The target is a bacterial PEGA domain-containing protein: MHHLHRFIFFSVAMVLAATSCSHVTFAPKSRQGLMLLAIPPSAQVYVDHRYWGTGIELERIPRLLPIGRHELLIVTPDHYPYYSTFTLKAHELLRRRPGLVRISEK

The starting binder is a nanobody, numbered sequentially along its chain: QVKLEESGGGLVQAGGSLRLSCAASGRTSGIKFVGWFRQTPGKERELVAAINFQWGTIHYADSVKGRFTISRDNAKSTVYLQMNSLKPEDTAVYYCAAIDSSSGRLYWGPGTQVTVSS

The predicted pose of the binder on its target:
Amino acid sequence: MHHLHRFIFFSVAMVLAATSCSHVTFAPKSRQGLMLLAIPPSAQVYVDHRYWGTGIELERIPRLLPIGRHELLIVTPDHYPYYSTFTLKAHELLRRRPGLVRISEK
Amino acid sequence: QVKLEESGGGLVQAGGSLRLSCAASGRTSGIKFVGWFRQTPGKERELVAAINFQWGTIHYADSVKGRFTISRDNAKSTVYLQMNSLKPEDTAVYYCAAIDSSSGRLYWGPGTQVTVSS
């Protein structure tokens, strides 16, 4: 009952949002994104020059981005810095395993 | 809030040396990482050398180990890349990039051309 009530309420809210926001141009523009996989928990992640968070915060969590070219920089205490670019197509969820290389102390 | 300017690029014969400078201005006290990257036409930027002040680490790409040295002059807010035994393959536009912990942002310089003639 409570779960069904929330579902019905949610559906009505979605319909009202669509009707009341006939100029809602923000809905489909950012339906593509990046999901990072197998990144170290201590990683610090930068996308398009902005800090996104740590590996713990970002692992397996999709984040939306505009269509087009983006930059990824990952720095960690015990791996070489990782830098790459990627291009997102409309509605693409890009999954990346950056393959960070551990630092060998000599 | 942070501005980076590279200098020290130019034309040099193979076997020669150049010293690149990355001067940071603005609010620089939060800079925790500086990296040197290079790019040739049609290729992606590649990391050449980096210094991380948060963890006290220095990295070099395999292609430049033993030839290039990254260092810092805190009094001038400047990071250097000493490039020795230069090869034609080192020809590229060299960029510095810096992470500023206070803003949570990555900054890039406009780049400086290095050309190594054979």

All structures here are predicted, and each effect comes from comparing computed interface scores, not from measurement.

## Round 1: position 57

Thr57→Ser, in the binder's CDR2, is far inferior to the starting design by the score. Threonine grazes the target's Pro77, while serine, a methyl group smaller, keeps no steady contact. So light a touch hardly explains so large a drop.

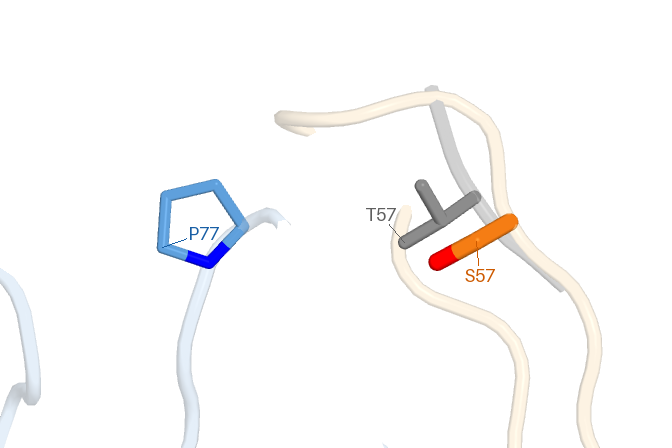
Thr57→Ser beside the target's Pro77, with the old side chain gray, the new one orange and target residues blue. Dashes in these pictures mark polar contacts in a single prediction; only those that persist from model to model count as bonds in the text.

## Round 2: position 56

Gly56→Lys, also in CDR2, is superior by the score and becomes the running best. Neither residue makes steady contact with the target, so the contacts leave the gain unexplained. Replacing flexible glycine may restrain the loop.

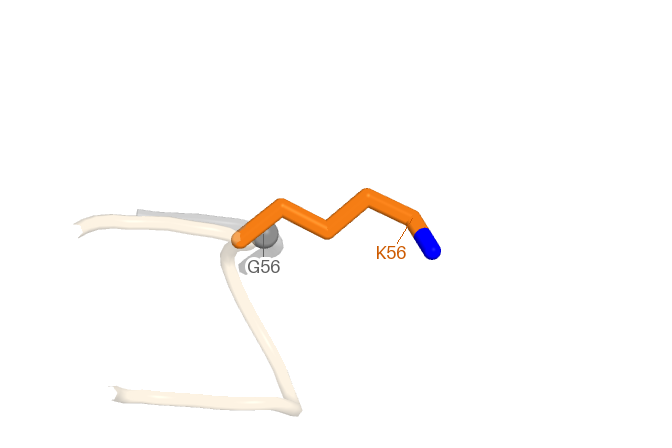
Gly56→Lys, with no target residue close enough to draw.

## Round 3: position 55

Trp55→Leu in CDR2 scores as far inferior to the running best. The broad tryptophan ring lies against the target's Gln44, Val75, Thr76 and Pro77, and with leucine the binder cannot be placed reliably. Hydrophobicity alone seems insufficient here.

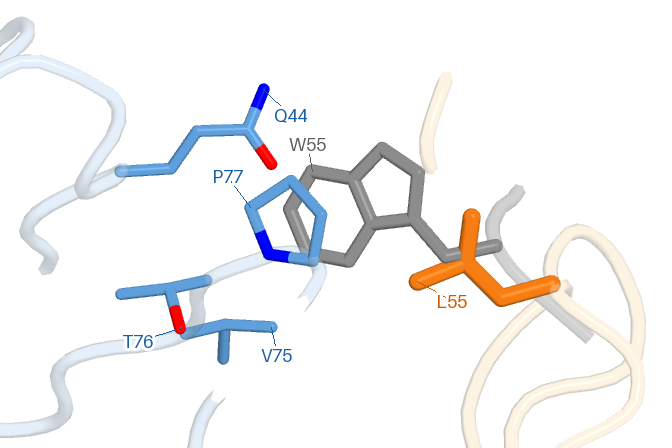
Trp55→Leu with the target's Gln44, Val75, Thr76 and Pro77.

## Round 4: position 104

With Gly104→Asp in CDR3, the score rates the design superior, and it becomes the running best. Aspartate keeps glycine's backbone-to-backbone hydrogen bond with the target's Tyr51 and also rests against that residue. Elsewhere, the binder's Glu44 gains packing with the target's Thr85. Either addition may help.

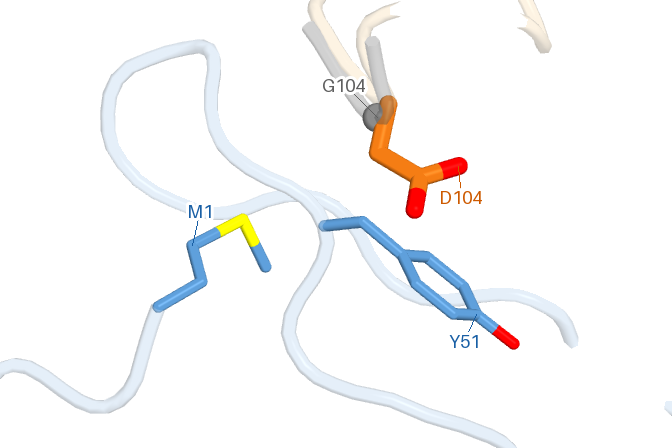
Gly104→Asp with the target's Met1 and Tyr51.

## Round 5: position 103

Ser103→Leu in CDR3 is inferior by the score and is dropped. Neither side chain steadily touches the target, so the contacts offer no explanation.

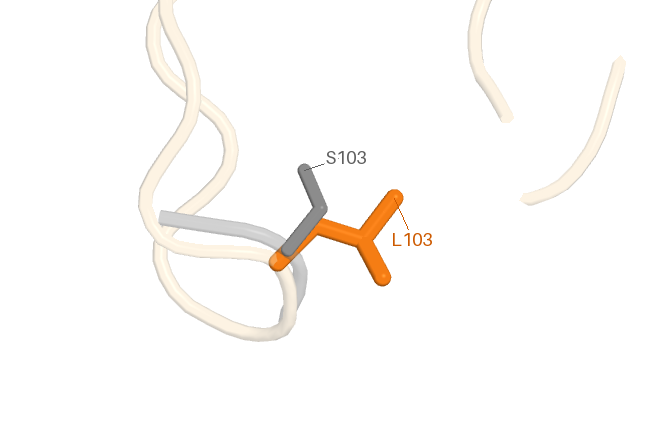
Ser103→Leu, with no target residue within drawing range.

## Round 6: all three CDRs

Together, Phe33→Ile, Ala50→Val, Gln54→Ala and Ile99→Phe give a far inferior score. No dependable pose emerges. In the running best, Phe33 covers the target's Val75 and Pro81, Ala50 brushes Pro81, Gln54 hydrogen-bonds to Gln44, and Ile99 fits against Tyr46, Leu73 and Val75. Reshaping several hydrophobic contacts while removing a polar one probably spoils the fit, but no single replacement can be blamed.

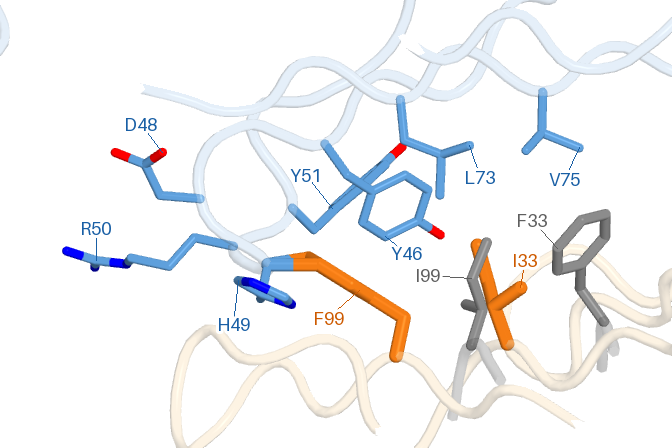
Ile99→Phe and Phe33→Ile near target residues including Tyr46, Leu73 and Val75.

## Round 7: position 105

The score ranks Arg105→Gly, in CDR3, as far inferior. Arginine sits near the target's Arg50, an apparently unfavorable pairing of positive charges. Glycine removes it but only skims the target's Tyr46 and His49, and the binder's Glu44 loses its packing with Thr85. The long side chain, or a less flexible backbone, may be worth more than the repulsion costs.

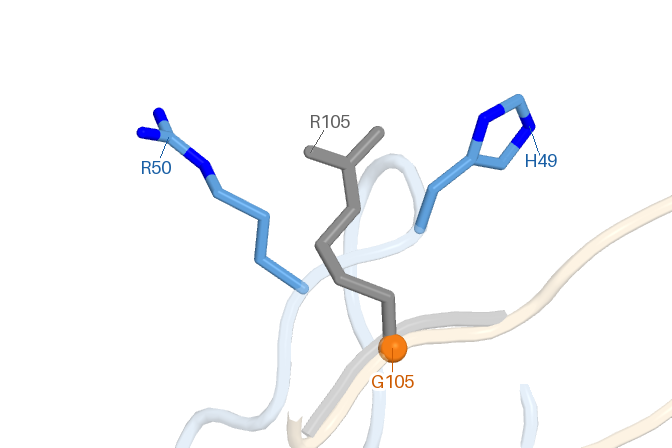
Arg105→Gly beside the target's His49 and Arg50.

## Round 8: four replacements

Lys32→Ser, Lys56→Gly, Ser101→Leu and Asp104→Gly are jointly far inferior by the score. The binder's placement becomes uncertain. The set undoes both earlier gains and removes Lys32, which hydrogen-bonds to the target's Gln44, while Ser101 has no steady contact to lose. Their separate effects cannot be told apart.

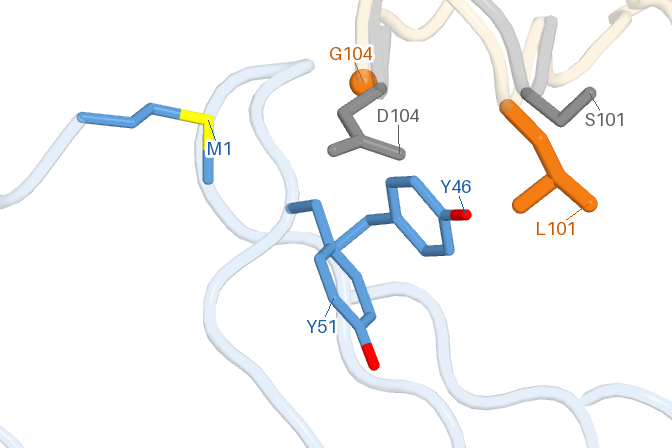
Asp104→Gly and Ser101→Leu, laid onto the earlier design's pose, with the target's Met1, Tyr46 and Tyr51.

## Round 9: position 55

Trp55→Met produces a far inferior score. Of tryptophan's target partners, methionine retains Pro77 and gives up Gln44, Val75 and Thr76. The binder's Glu44 also stops packing against the target's Thr85. A slim, flexible chain apparently cannot cover this patch as a flat ring does.

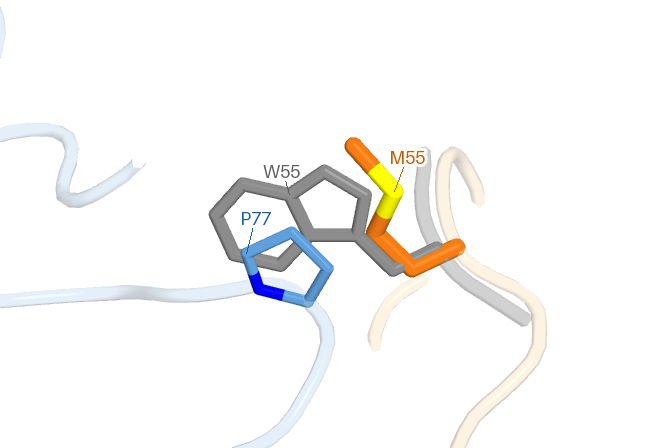
Trp55→Met by the target's Pro77, with the old binder laid onto the new pose.

## Round 10: CDR2 and CDR3

The combination of Thr57→Asn, Ile99→Ala, Asp104→Thr and Arg105→Pro is far inferior by the score. It yields no trustworthy pose. The old residues lie by the target's Pro77, the Tyr46–Leu73–Val75 patch, Tyr51 and Arg50, respectively. Alanine removes hydrophobic bulk, and proline may distort CDR3 between its backbone hydrogen bonds to the target, though neither effect is isolated.

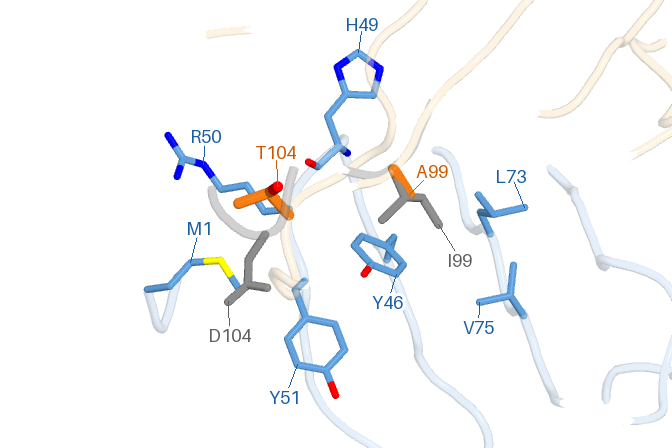
Asp104→Thr and Ile99→Ala, laid onto the earlier design's pose, near target residues including Tyr46, Tyr51, Leu73 and Val75.

## Round 11: all three CDRs

By the score, a variant carrying Phe33→Tyr, His59→Arg, Ile99→Phe and Arg105→Gly is far inferior. Its position on the target is unresolved. The replacements disturb His59's seat against the target's Tyr80, Pro81 and Ile103, along with the hydrophobic contacts of the binder's Phe33 and Ile99. Since Arg105→Gly is very costly alone, little can be concluded about the others.

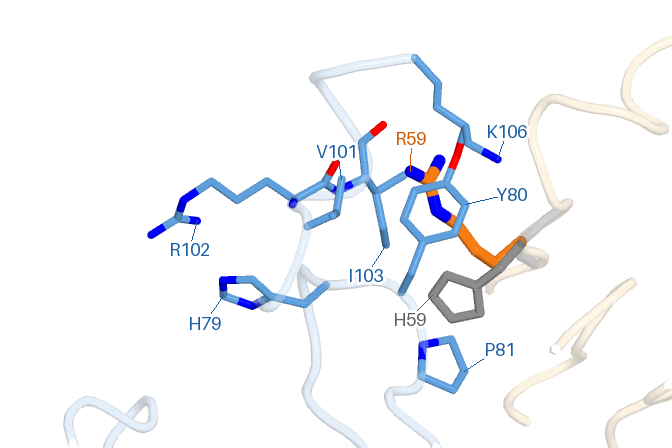
His59→Arg, laid onto the earlier design's pose, near target residues including Tyr80, Pro81 and Ile103.

## Round 12: position 105

Arg105→Lys comes out inferior by the score, though less severely than glycine. Lysine likewise holds a positive charge near the target's Arg50, so the contacts do not explain the difference. Arginine's flat guanidinium group, which can stack with another arginine, may suit this spot better.

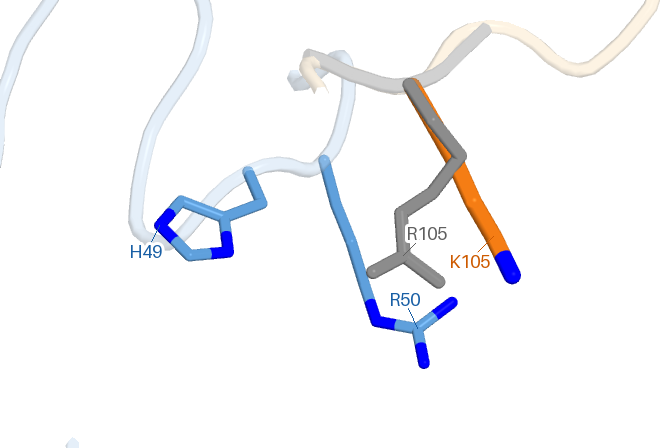
Arg105→Lys beside the target's His49 and Arg50.

## Round 13: CDR2 and CDR3

Trp55→Ser, Thr57→Val, Ile99→Val and Asp104→Asn together score as far inferior. On the target, Ser55 keeps only Pro77 and Val99 only Tyr46, while Asn104 preserves the Tyr51 contacts. Val57 reaches the target's Ile103, but the binder's His59 loses it, and Glu44 loses its packing with Thr85. Reduced coverage at positions 55 and 99 is a plausible cause.

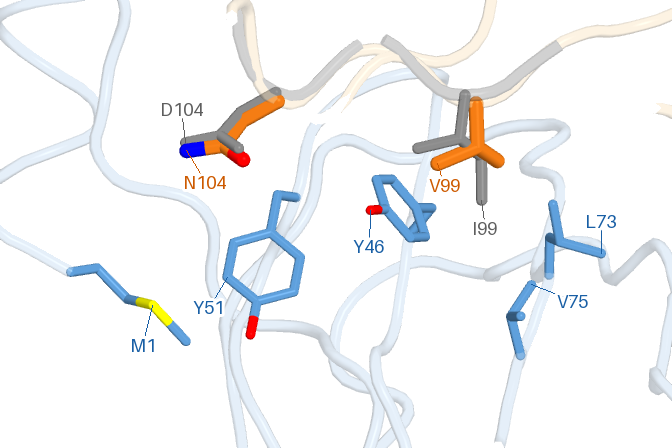
Asp104→Asn and Ile99→Val near the target's Tyr46, Tyr51, Leu73 and Val75.

## Round 14: CDR1 and CDR3

Lys32→Thr, Asp100→Asn, Ser103→Leu and Asp104→Gly form a design that is superior by the score. It becomes the running best, with Lys56 retained.

The contacts do not account for this. Thr32 gives up the hydrogen bond to the target's Gln44, and positions 100 and 103 have no steady contact before or after. Gly104 loses its packing with the target's Tyr51 but keeps the backbone bond. Leu103 is inferior alone and Gly104 reverses a gain, so either the other replacements outweigh them or their effects depend on context.

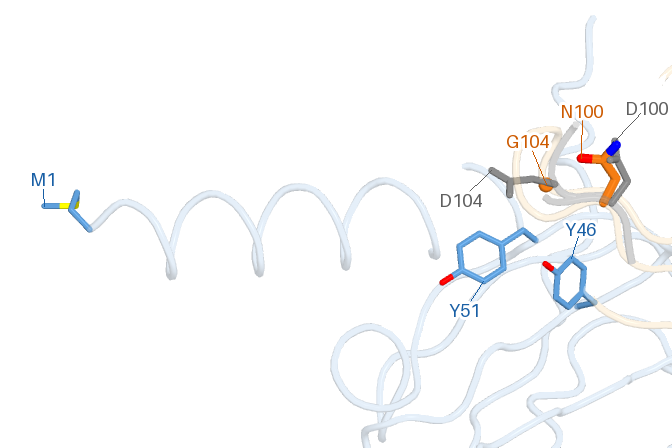
Asp104→Gly and Asp100→Asn with the target's Met1, Tyr46 and Tyr51.

## Round 15: CDR2 and CDR3

Ala50→Glu, Trp55→Glu, Arg105→Asp and Leu106→Tyr leave the design far inferior by the score. Several contacts are gained: Glu50 presses against the target's Pro81, Tyr106 adds packing with Tyr46 and hydrogen bonds to Glu71 and His49, and the binder's Leu47 and Tyr60 reach Tyr80.

However, Glu55 merely grazes the target's Pro77. Asp105, despite its complementary charge, only brushes Tyr46, His49 and Arg50, whereas Arg105 in the running best packs against Arg50. The binder's Phe37, Gln54 and His59 also lose the target's Tyr83, Gln44 and Pro81, respectively. The new contacts seem unable to offset these losses.

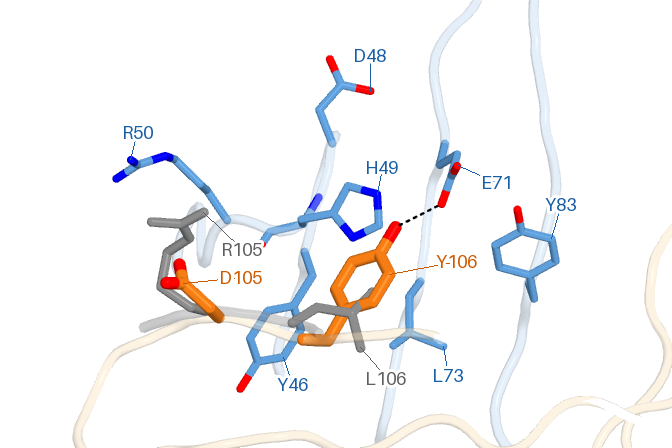
Leu106→Tyr and Arg105→Asp near target residues including Tyr46, His49, Arg50, Glu71 and Leu73.

## Round 16: position 106

For Leu106→Gln in CDR3, the score is far inferior. Leucine nestles against the target's His49 and Leu73 and forms a backbone-to-backbone hydrogen bond with His49. With glutamine, no reliable pose remains, suggesting that a polar amide is a poor substitute for this hydrophobic anchor.

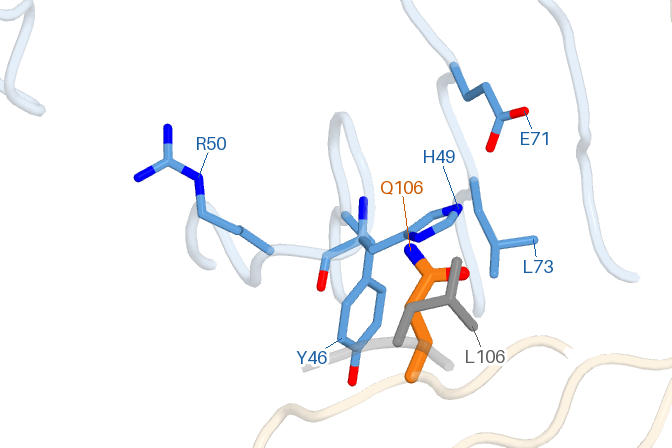
Leu106→Gln near the target's Tyr46, His49, Arg50, Glu71 and Leu73.

## Round 17: position 99

Ile99→Ala in CDR3 is inferior by the score. Alanine still meets the target's Tyr46 but falls short of Leu73 and Val75, and the binder's Glu44 loses a hydrogen bond to the target's Thr85 backbone. Isoleucine's larger branched chain probably fills this hydrophobic patch better.

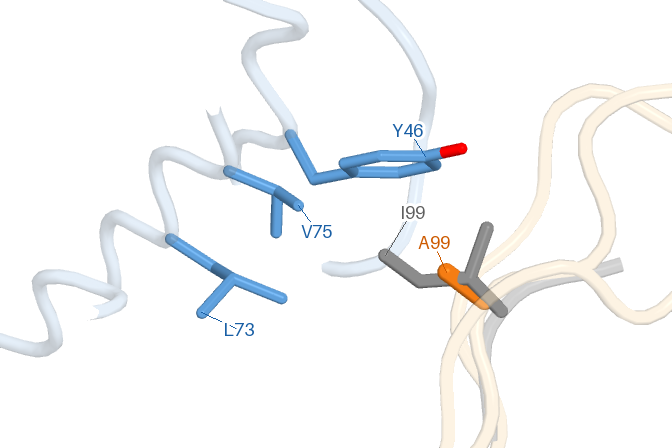
Ile99→Ala with the target's Tyr46, Leu73 and Val75.

## Round 18: position 104

Gly104→Ser leaves the score essentially level, so the running best keeps glycine. Both residues make the backbone hydrogen bond with the target's Tyr51. That bond needs no particular side chain, which may explain the tolerance.

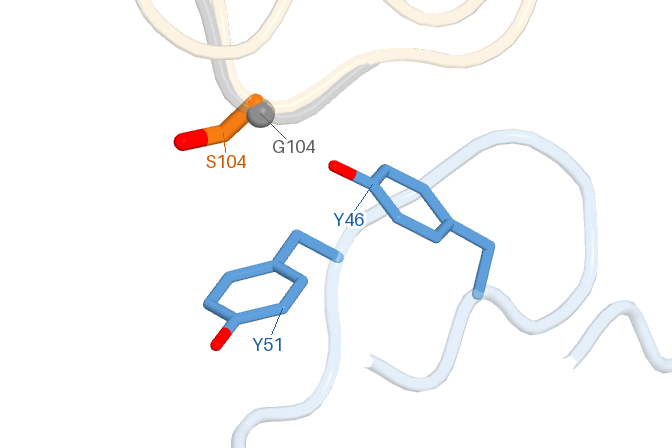
Gly104→Ser with the target's Tyr46 and Tyr51.

## Round 19: position 55

Trp55→Tyr is about equal by the score, and tryptophan stays. Tyrosine lies against the target's Thr76 and Pro77 and trades packing with Gln44 for a hydrogen bond. Contact with Val75 disappears, as does packing between the binder's Glu44 and the target's Thr85. Set against leucine and methionine, this suggests that a large aromatic ring matters most.

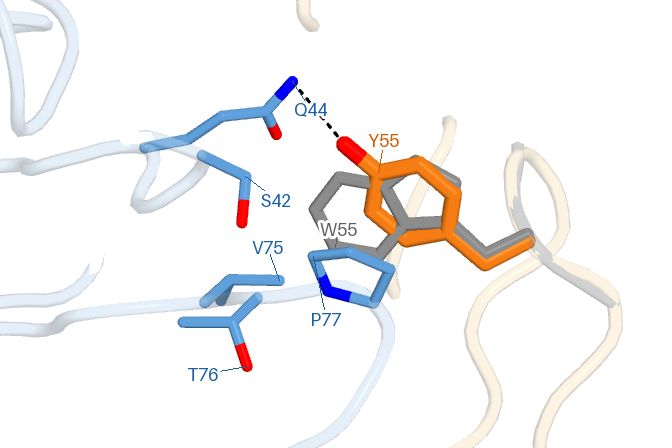
Trp55→Tyr near the target's Ser42, Gln44, Val75, Thr76 and Pro77.

## The final design

The best design overall comes from round 14 and carries Lys32→Thr, Gly56→Lys, Asp100→Asn and Ser103→Leu. It is far superior to the start by the score, and its interface is confidently predicted.

Final sequence: QVKLEESGGGLVQAGGSLRLSCAASGRTSGITFVGWFRQTPGKERELVAAINFQWKTIHYADSVKGRFTISRDNAKSTVYLQMNSLKPEDTAVYYCAAINSSLGRLYWGPGTQVTVSS

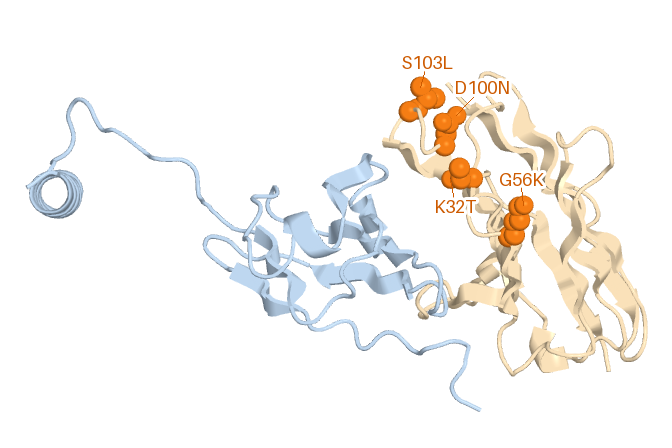
The final complex, with the target pale blue, the binder pale orange and side chains that differ from the start as orange spheres.

## What this target wants

The predictions favor a large aromatic residue, tryptophan or tyrosine, at binder position 55, over the target's Gln44, Thr76 and Pro77. They favor hydrophobic Ile99 and Leu106 on the strand surface around the target's Tyr46, Leu73 and Val75 and the adjoining His49. Backbone hydrogen bonds from binder positions 104 and 106 hold the target's Tyr51 and His49, with glycine, serine or aspartate tolerated at 104. Arginine is preferred at 105 despite the nearby like charge, and threonine over serine at 57.

Other modelled contacts are never tested singly. The binder's Phe33, Leu47 and His59 surround the target's Pro81, and Gln54 bonds to Gln44. In the framework, Phe37, Arg45 and Trp108 meet the target's Tyr83, while Glu44, Lys65 and Trp108 hydrogen-bond to Thr85, Tyr80 and Glu71, respectively.

The predictions argue against nonaromatic residues at 55, shrinking 99, glutamine at 106, and glycine or lysine at 105. All the retained replacements lie at positions without steady target contact, so the best prospect for higher predicted affinity appears to be preserving the anchors while varying the loop residues around them.